# Nanobody variants against an archaeal inosine-5'-monophosphate dehydrogenase

The target is inosine-5'-monophosphate dehydrogenase from Archaea.

Target sequence: MSAMKVRDLMSYPIATVCPEATVLEAIRRMVGEKKGSVLVARDGLLKECMGIVTTSQIFQKVFARGLDPASVAVSEIMTVAPLISIDLDASTSDAAELMLRHNIRRLPVVAEGALVGIVTSKDLLACVR

Starting nanobody: EVQLVESGGGLVQPGRSLTLSCAASGFTVSSANMGWYRQAPGKQRELVAAIVLDLALYADSVKGRFTISRDNAKNSIYLQMNSLRPEDTALYYCAARTLDSSDGSYWGQGTQVTVSS

Predicted starting complex, target first:
Amino acid sequence: MSAMKVRDLMSYPIATVCPEATVLEAIRRMVGEKKGSVLVARDGLLKECMGIVTTSQIFQKVFARGLDPASVAVSEIMTVAPLISIDLDASTSDAAELMLRHNIRRLPVVAEGALVGIVTSKDLLACVR
Amino acid sequence: EVQLVESGGGLVQPGRSLTLSCAASGFTVSSANMGWYRQAPGKQRELVAAIVLDLALYADSVKGRFTISRDNAKNSIYLQMNSLRPEDTALYYCAARTLDSSDGSYWGQGTQVTVSS
Repeated sequence: MSAMKVRDLMSYPIATVCPEATVLEAIRRMVGEKKGSVLVARDGLLKECMGIVTTSQIFQKVFARGLDPASVAVSEIMTVAPLISIDLDASTSDAAELMLRHNIRRLPVVAEGALVGIVTSKDLLACVR
Repeated sequence: EVQLVESGGGLVQPGRSLTLSCAASGFTVSSANMGWYRQAPGKQRELVAAIVLDLALYADSVKGRFTISRDNAKNSIYLQMNSLRPEDTALYYCAARTLDSSDGSYWGQGTQVTVSS
């Protein structure tokens, strides 16, 4: 296949935290999983995904404001769902087009309504090279 | 007694690099939220980069150019500043807040970075 599928490049399993989790807990998860984002969800279903937290949001909405990450819930800073997502079997070209169209750098990956991974623009650049 | 001592500032041309160092005493850098702030004359102090539990965080204006790091053996943090621009000119401060939420933050005296041709 000249263009790889999203499943071939995505990061899995997904890193998630509950909406009540603190930003410090999200940071612990990012460090432990070596990821720059976490999804906010109770379960692995897309319809249960409440949002996403990124390192940029943690910087801007917590640290730049002088707030304690142990005292801020992820639900207070997250990008609220619905998130632009892509199917597990979509092409990497489809992923790139979706990222460009919506000016976003990451896509939750779904299969039959379940969150199965995340693919990023960095993942796609590694493929093109 | 908590003390933070910055070094590494200087005068450099646009596009060049500098590394700032912050040596800490009186606490362990791995047990604190550490950050680099900067203040240009007449402007408010702004957070440039932070490191917490090995997670590095950056202001959008420096992302991709600056790198914060921690060396636990030297009880120090660093700011590697690449592709410097005139707007990076400021007094750079190291700051710390311990994870046990004592009041306030600890600040160094600052190190001047000047970027001009």

Nothing here rests on a binding experiment: every structure and every outcome is a prediction.

## V52I and L57D

What happens when V52I and L57D enter the nanobody's CDR2 together?

The pair is predicted to impair binding, so the starting design remains the incumbent, the best so far. One replacement lengthens a branched side chain and the other turns a hydrophobic residue into an acid. Neither design is placed reliably on the target, so contacts cannot explain the difference.

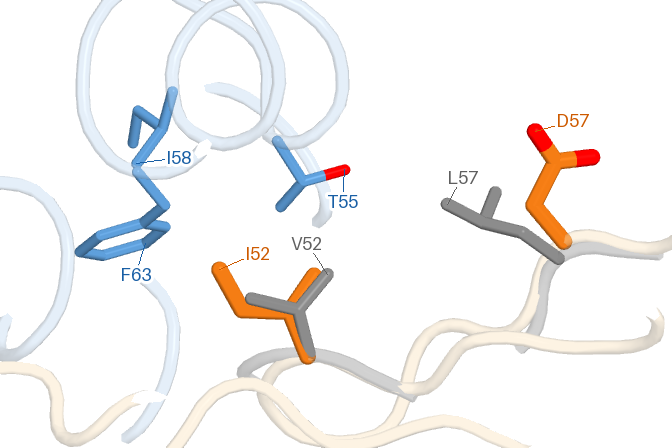
V52I and L57D near target T55, I58 and F63, with the old binder laid onto the new pose, old side chains gray, new ones orange and target residues blue. In every panel, a dashed line is a polar contact in that particular model; the text follows the consensus of the predictions, so the two can differ.

## V52I

How does V52I fare alone?

It is predicted to be damaging, and valine stays. The extra methylene group is thus unfavorable even without L57D, although the binding orientation is too uncertain to show why.

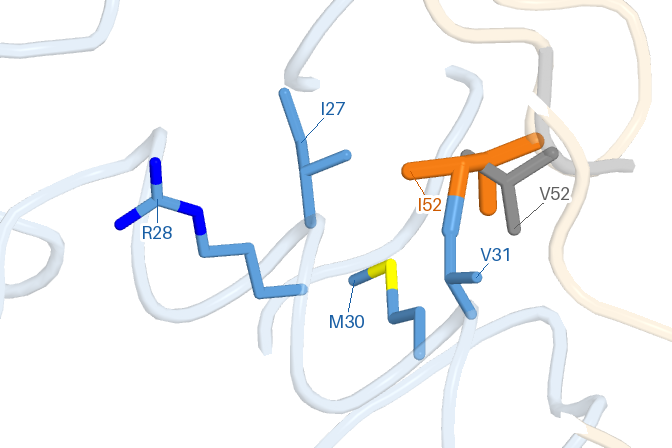
V52I beside target I27, R28, M30 and V31, with the old binder laid onto the new pose.

## T98R

What does T98R do in CDR3?

The modelled interface deteriorates, and the incumbent stands. A short polar side chain becomes long and positively charged, but with no dependable model of the complex, no target partner can be assigned to either.

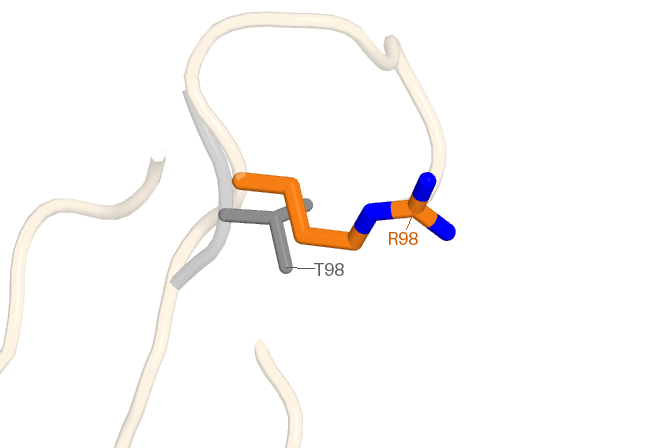
T98R, with no target residue close enough to be drawn.

## L55K and R97N

What comes of pairing L55K in CDR2 with R97N in CDR3?

This variant is predicted to impair binding and is dropped. It adds a positive charge to one loop and removes one from the other. The nanobody's placement remains unresolved, and the two effects cannot be separated.

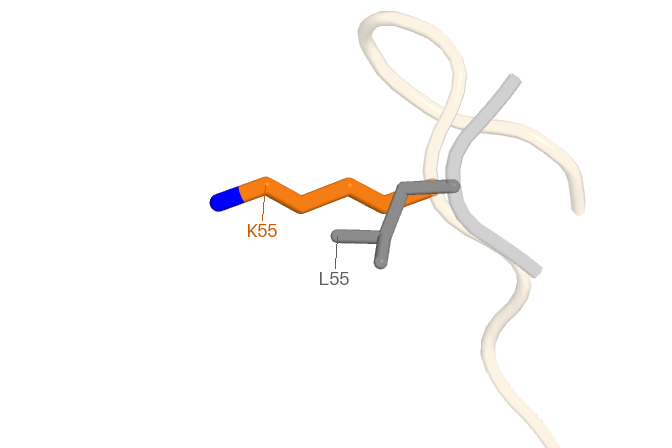
L55K, with the old binder laid onto the new pose and no target residue near enough to draw.

## L53W

How does CDR2 respond to L53W?

The replacement is predicted to be damaging, so leucine stays. Tryptophan offers a much larger, flat surface, yet the nanobody still finds no well-defined position from which a cause could be read.

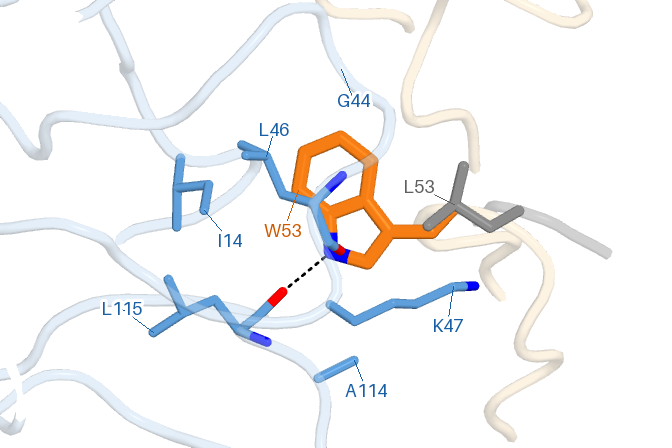
L53W among target I14, G44, L46, K47, A114 and L115, with the old binder laid onto the new pose.

## L53F

And what of a smaller ring, L53F?

Again the modelled interface deteriorates, leaving the starting design as the incumbent. Both aromatic residues rank below leucine here, though neither yields a trustworthy structure to explain it.

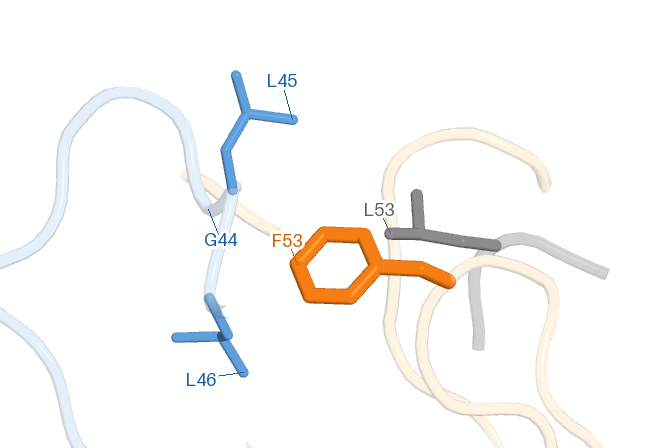
L53F near target G44, L45 and L46, with the old binder laid onto the new pose.

## N33L and D100G

What follows from N33L in CDR1 with D100G in CDR3?

The modelled interface improves greatly, and this variant becomes the incumbent. The nanobody now adopts a credible position, with its L33 resting against target F63 and P69 and its G100 just brushing target D68 and A70.

Leucine plausibly suits those nonpolar rings better than a polar amide does. Removing the binder's aspartate may also avoid repulsion from target D68, while glycine gives the loop more freedom to bend. Neither replacement is tested alone, so the credit belongs to the pair.

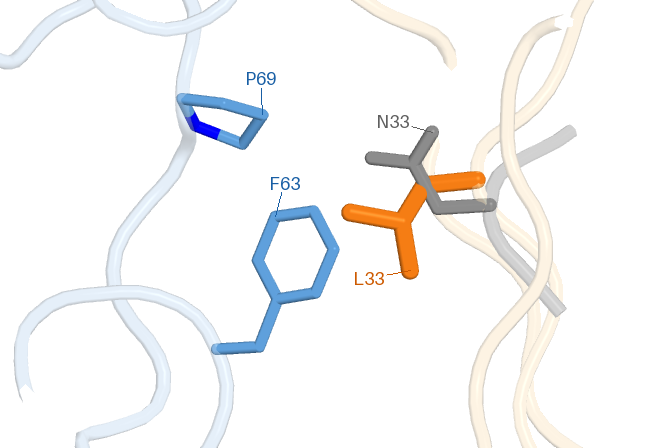
N33L with target F63 and P69.

## R97K

Does R97K, which keeps the positive charge in CDR3, make a difference?

It is predicted to improve binding and is carried forward. Arginine lies against target D68 and donates a hydrogen bond to the backbone of target G66. Lysine gives up that bond and lies along target G66, L67 and D68, while binder L57 gains contact with target I58. The slimmer side chain may fit this target loop well enough to outweigh the lost bond.

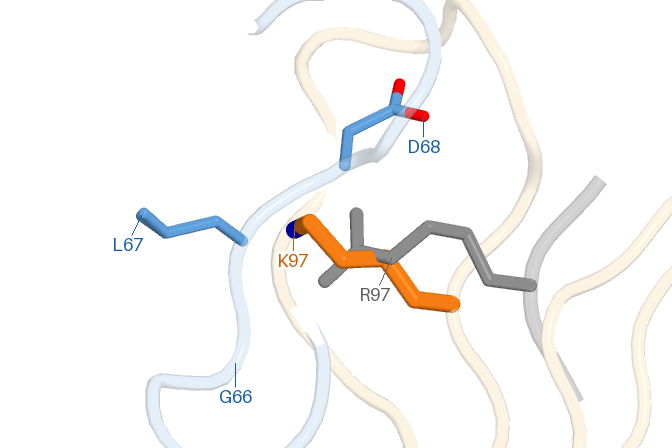
R97K with target G66, L67 and D68.

## Y58N and T98R

What happens when T98R returns alongside Y58N in CDR2?

The combination is predicted to be advantageous, and both replacements join the incumbent. Before and after, binder position 58 only grazes target F59, and position 98 only grazes target D68. Binder L57 actually loses its contact with target I58, as does K97 with target L67, so the contacts do not explain the gain. T98R was unfavorable in the starting design, but both its background and its companion differ here.

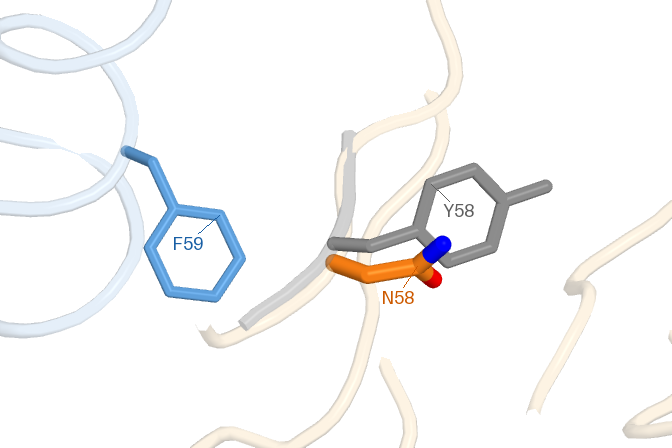
Y58N with target F59.

## A50L

What is the effect of a larger side chain in CDR2, A50L?

The modelled interface deteriorates, and alanine is retained. Alanine sits against target F63, whereas leucine reaches target F59 as well. However, binder Y37 loses its hydrogen bond to the target F63 backbone, and binder L47 and L53 part from target A64 and L24, respectively. The added bulk may hold the surrounding surfaces apart.

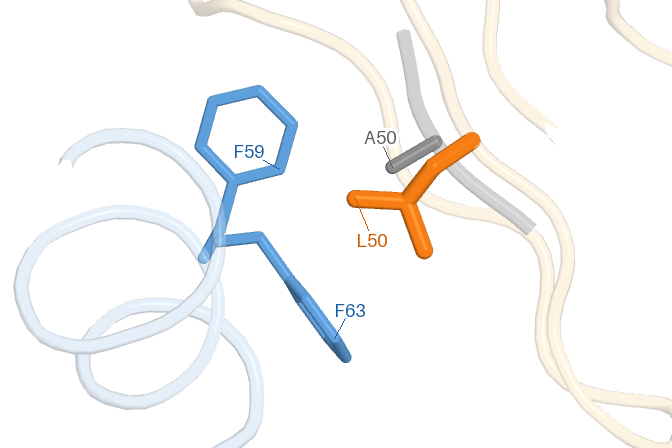
A50L with target F59 and F63.

## L53A

What does trimming a CDR2 side chain with L53A do?

It is predicted to be tolerated, with essentially no change, and the incumbent keeps leucine. Leucine leans on target L24 and R28, while alanine only skims target L24, I27, R28 and V31. Binder V52 also loses contact with target I27. Leucine's contacts here apparently contribute little net benefit.

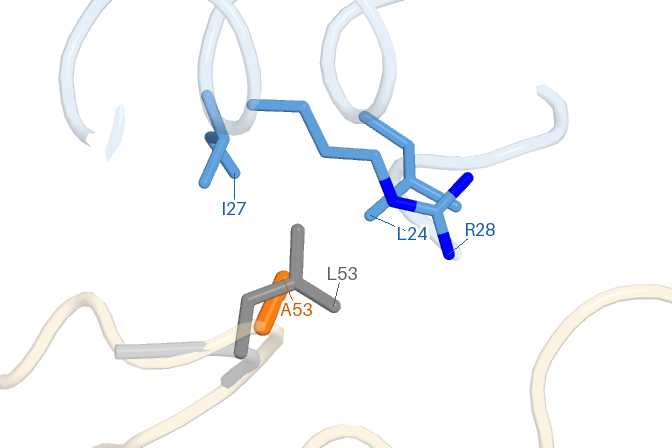
L53A with target L24, I27 and R28.

## V52F and K97M

How do V52F in CDR2 and K97M in CDR3 fare together?

They are predicted to impair binding and are not kept. Phenylalanine retains valine's contacts with target I27 and F63 and adds L24 and P69. Methionine spans target G66, L67 and D68, where the incumbent's lysine meets only D68.

Elsewhere, the binder's Y37 hydrogen bond disappears, and its L53 and L99 both leave target L24. The ring may displace its neighbors, or the loss of a positive charge beside target D68 may matter.

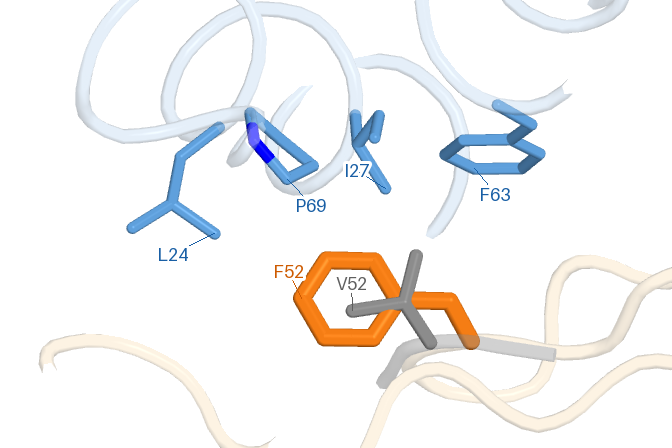
V52F with target L24, I27, F63 and P69.

## L57Y

What does L57Y bring to CDR2?

The modelled interface deteriorates sharply, so leucine stays. Leucine nestles among target T55, F59 and F63. Tyrosine instead meets target S56, F59 and Q60, forming a hydrogen bond to Q60, and the nanobody shifts.

Binder A50 and V52 gain target F59, and binder L53 trades target L24 for V31, but binder V52 loses target F63 and binder A59 loses target F59. The longer, polar-tipped ring seems not to fit the original arrangement, and its new bond does not compensate.

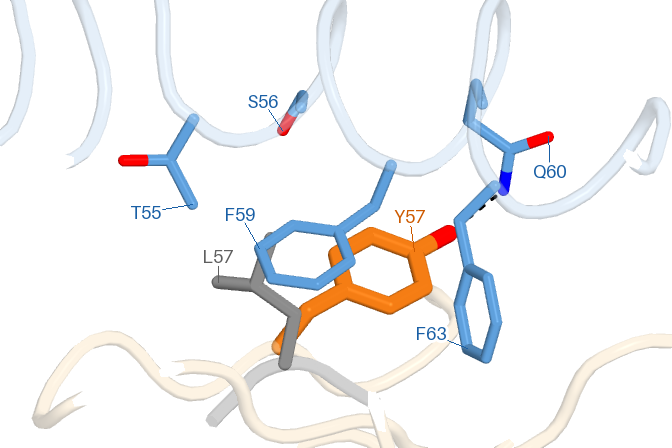
L57Y with target T55, S56, F59, Q60 and F63.

## A50Y and L55T

What results from combining A50Y and L55T in CDR2?

The pair is predicted to be severely damaging and is discarded. In the incumbent, A50 touches target F63, and L55 covers target I27 and T55; the variant can no longer be placed reliably. Crowding by tyrosine would agree with the A50L result, but the shorter, more polar threonine could also be responsible.

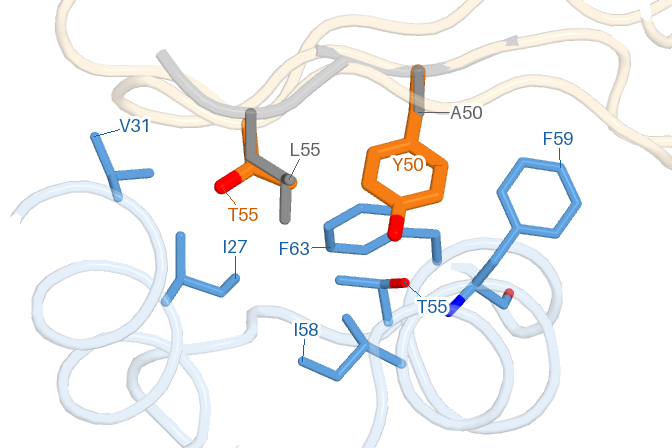
A50Y and L55T near target I27, V31, T55, I58, F59 and F63, with the variant laid onto the earlier design's pose.

## L57S and L99R

How does the nanobody respond to L57S in CDR2 with L99R in CDR3?

Predicted binding is greatly impaired, and both leucines stay. Serine keeps contact with target F59 but gives up T55 and F63. Arginine keeps target L24, loses P69 and brings its positive charge close to target R28.

Binder K63 also approaches the like-charged target R105, and the binder's Y37 hydrogen bond is lost. Reduced hydrophobic contact and charge repulsion probably outweigh the new contacts of binder L53 with target I27 and binder D54 with target V31.

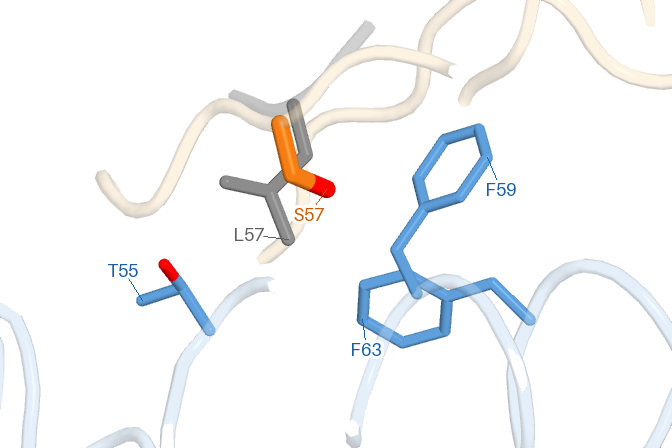
L57S with target T55, F59 and F63.

## L33Q and N58W

Where does L33Q in CDR1 with N58W in CDR2 lead?

The modelled interface deteriorates, and the incumbent is unchanged. Glutamine preserves leucine's contact with target F63 but not with P69, while tryptophan, like asparagine, scarcely reaches target F59. Binder K97 regains target L67, but binder Y37 loses its hydrogen bond. The polar residue at position 33 is the likelier cause, though it is not isolated.

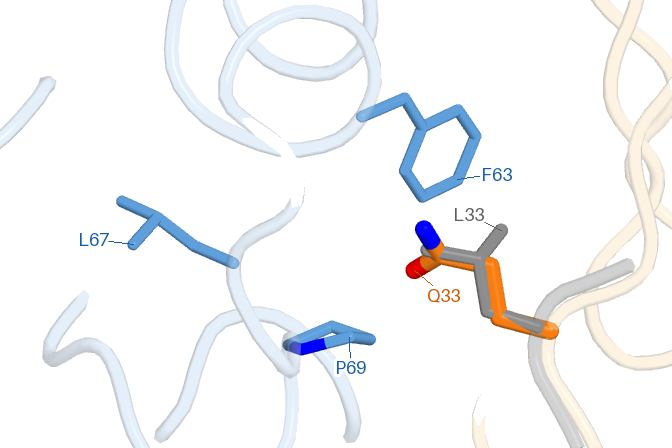
L33Q with target F63, L67 and P69.

## L33H and L99S

What about L33H in CDR1 with L99S in CDR3?

This variant is predicted to be highly damaging and is set aside. Histidine holds on to target P69 but loses F63. Serine makes no lasting contact where leucine met target L24 and P69.

The binder's Y37 hydrogen bond goes too, along with the K97 contact and G100 backbone hydrogen bond to target D68, and binder K63 nears target R105. The two leucines may together steady the nanobody against this target loop.

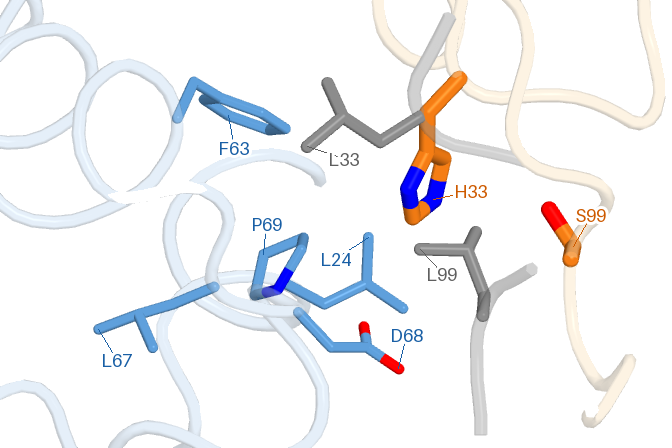
L33H and L99S with target L24, F63, L67, D68 and P69.

## L57F and K97L

What do L57F in CDR2 and K97L in CDR3 do together?

They are predicted to impair binding, and neither is adopted. Phenylalanine keeps leucine's contacts with target T55, F59 and F63 and adds I27 and I58. Binder L53 and L55 gain target I27 and V31, respectively, so lost contacts do not explain the result. Leucine at position 97 still touches target D68 but cannot complement its charge, which may be the cost; the ring at position 57 could also fit less comfortably.

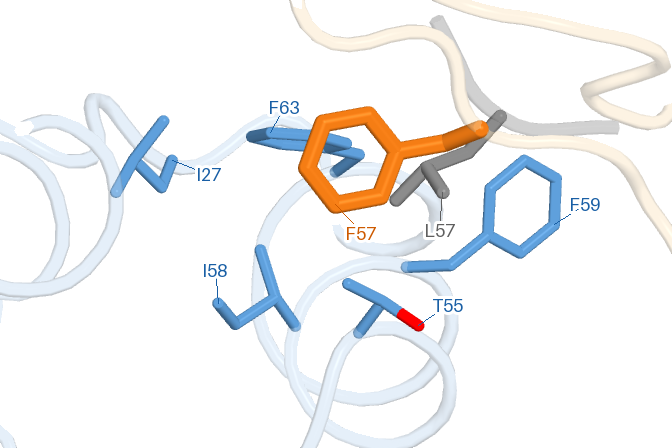
L57F with target I27, T55, I58, F59 and F63.

## N33L, Y58N, R97K, T98R and D100G

Which design ranks highest overall?

It is the incumbent carrying these five replacements. It is predicted to bind far better than the starting nanobody, and its interface is modelled with moderate confidence.

Final nanobody: EVQLVESGGGLVQPGRSLTLSCAASGFTVSSALMGWYRQAPGKQRELVAAIVLDLALNADSVKGRFTISRDNAKNSIYLQMNSLRPEDTALYYCAAKRLGSSDGSYWGQGTQVTVSS

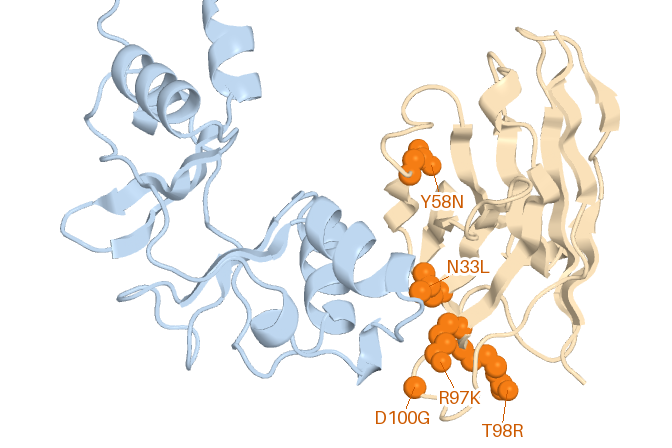
The whole final complex, with the target pale blue, the binder pale orange and side chains that differ from the start as orange spheres.

What does this target want from a binder?

The predictions favor small and medium aliphatic side chains over the target's hydrophobic patch of L24, I27, F59, F63 and P69. Binder L33 bridges target F63 and P69, L99 bridges target L24 and P69, and L57 meets target T55, F59 and F63. Binder A50 and V52 fit compactly against target F63, with L47, L55 and A59 of the binder extending the surface.

At the target's G66 to D68 loop, the favored design has lysine at binder position 97 and glycine at 100, whose backbone forms a hydrogen bond with target D68. The bond from framework Y37 to the target F63 backbone also looks worth preserving, since many lower-ranked variants lose it. Binder position 53 tolerates alanine, and positions 58 and 98 make little direct contact.

The predictions disfavor variants with bulk at binder positions 50 and 52, aromatic rings at 53 or 57, polar or charged residues at 33, 55, 57 or 99, or no positive charge at 97, although many of these lessons rest on paired replacements. A larger side chain often touches more of this target yet ranks lower, so each replacement is best judged by what happens to the whole modelled interface.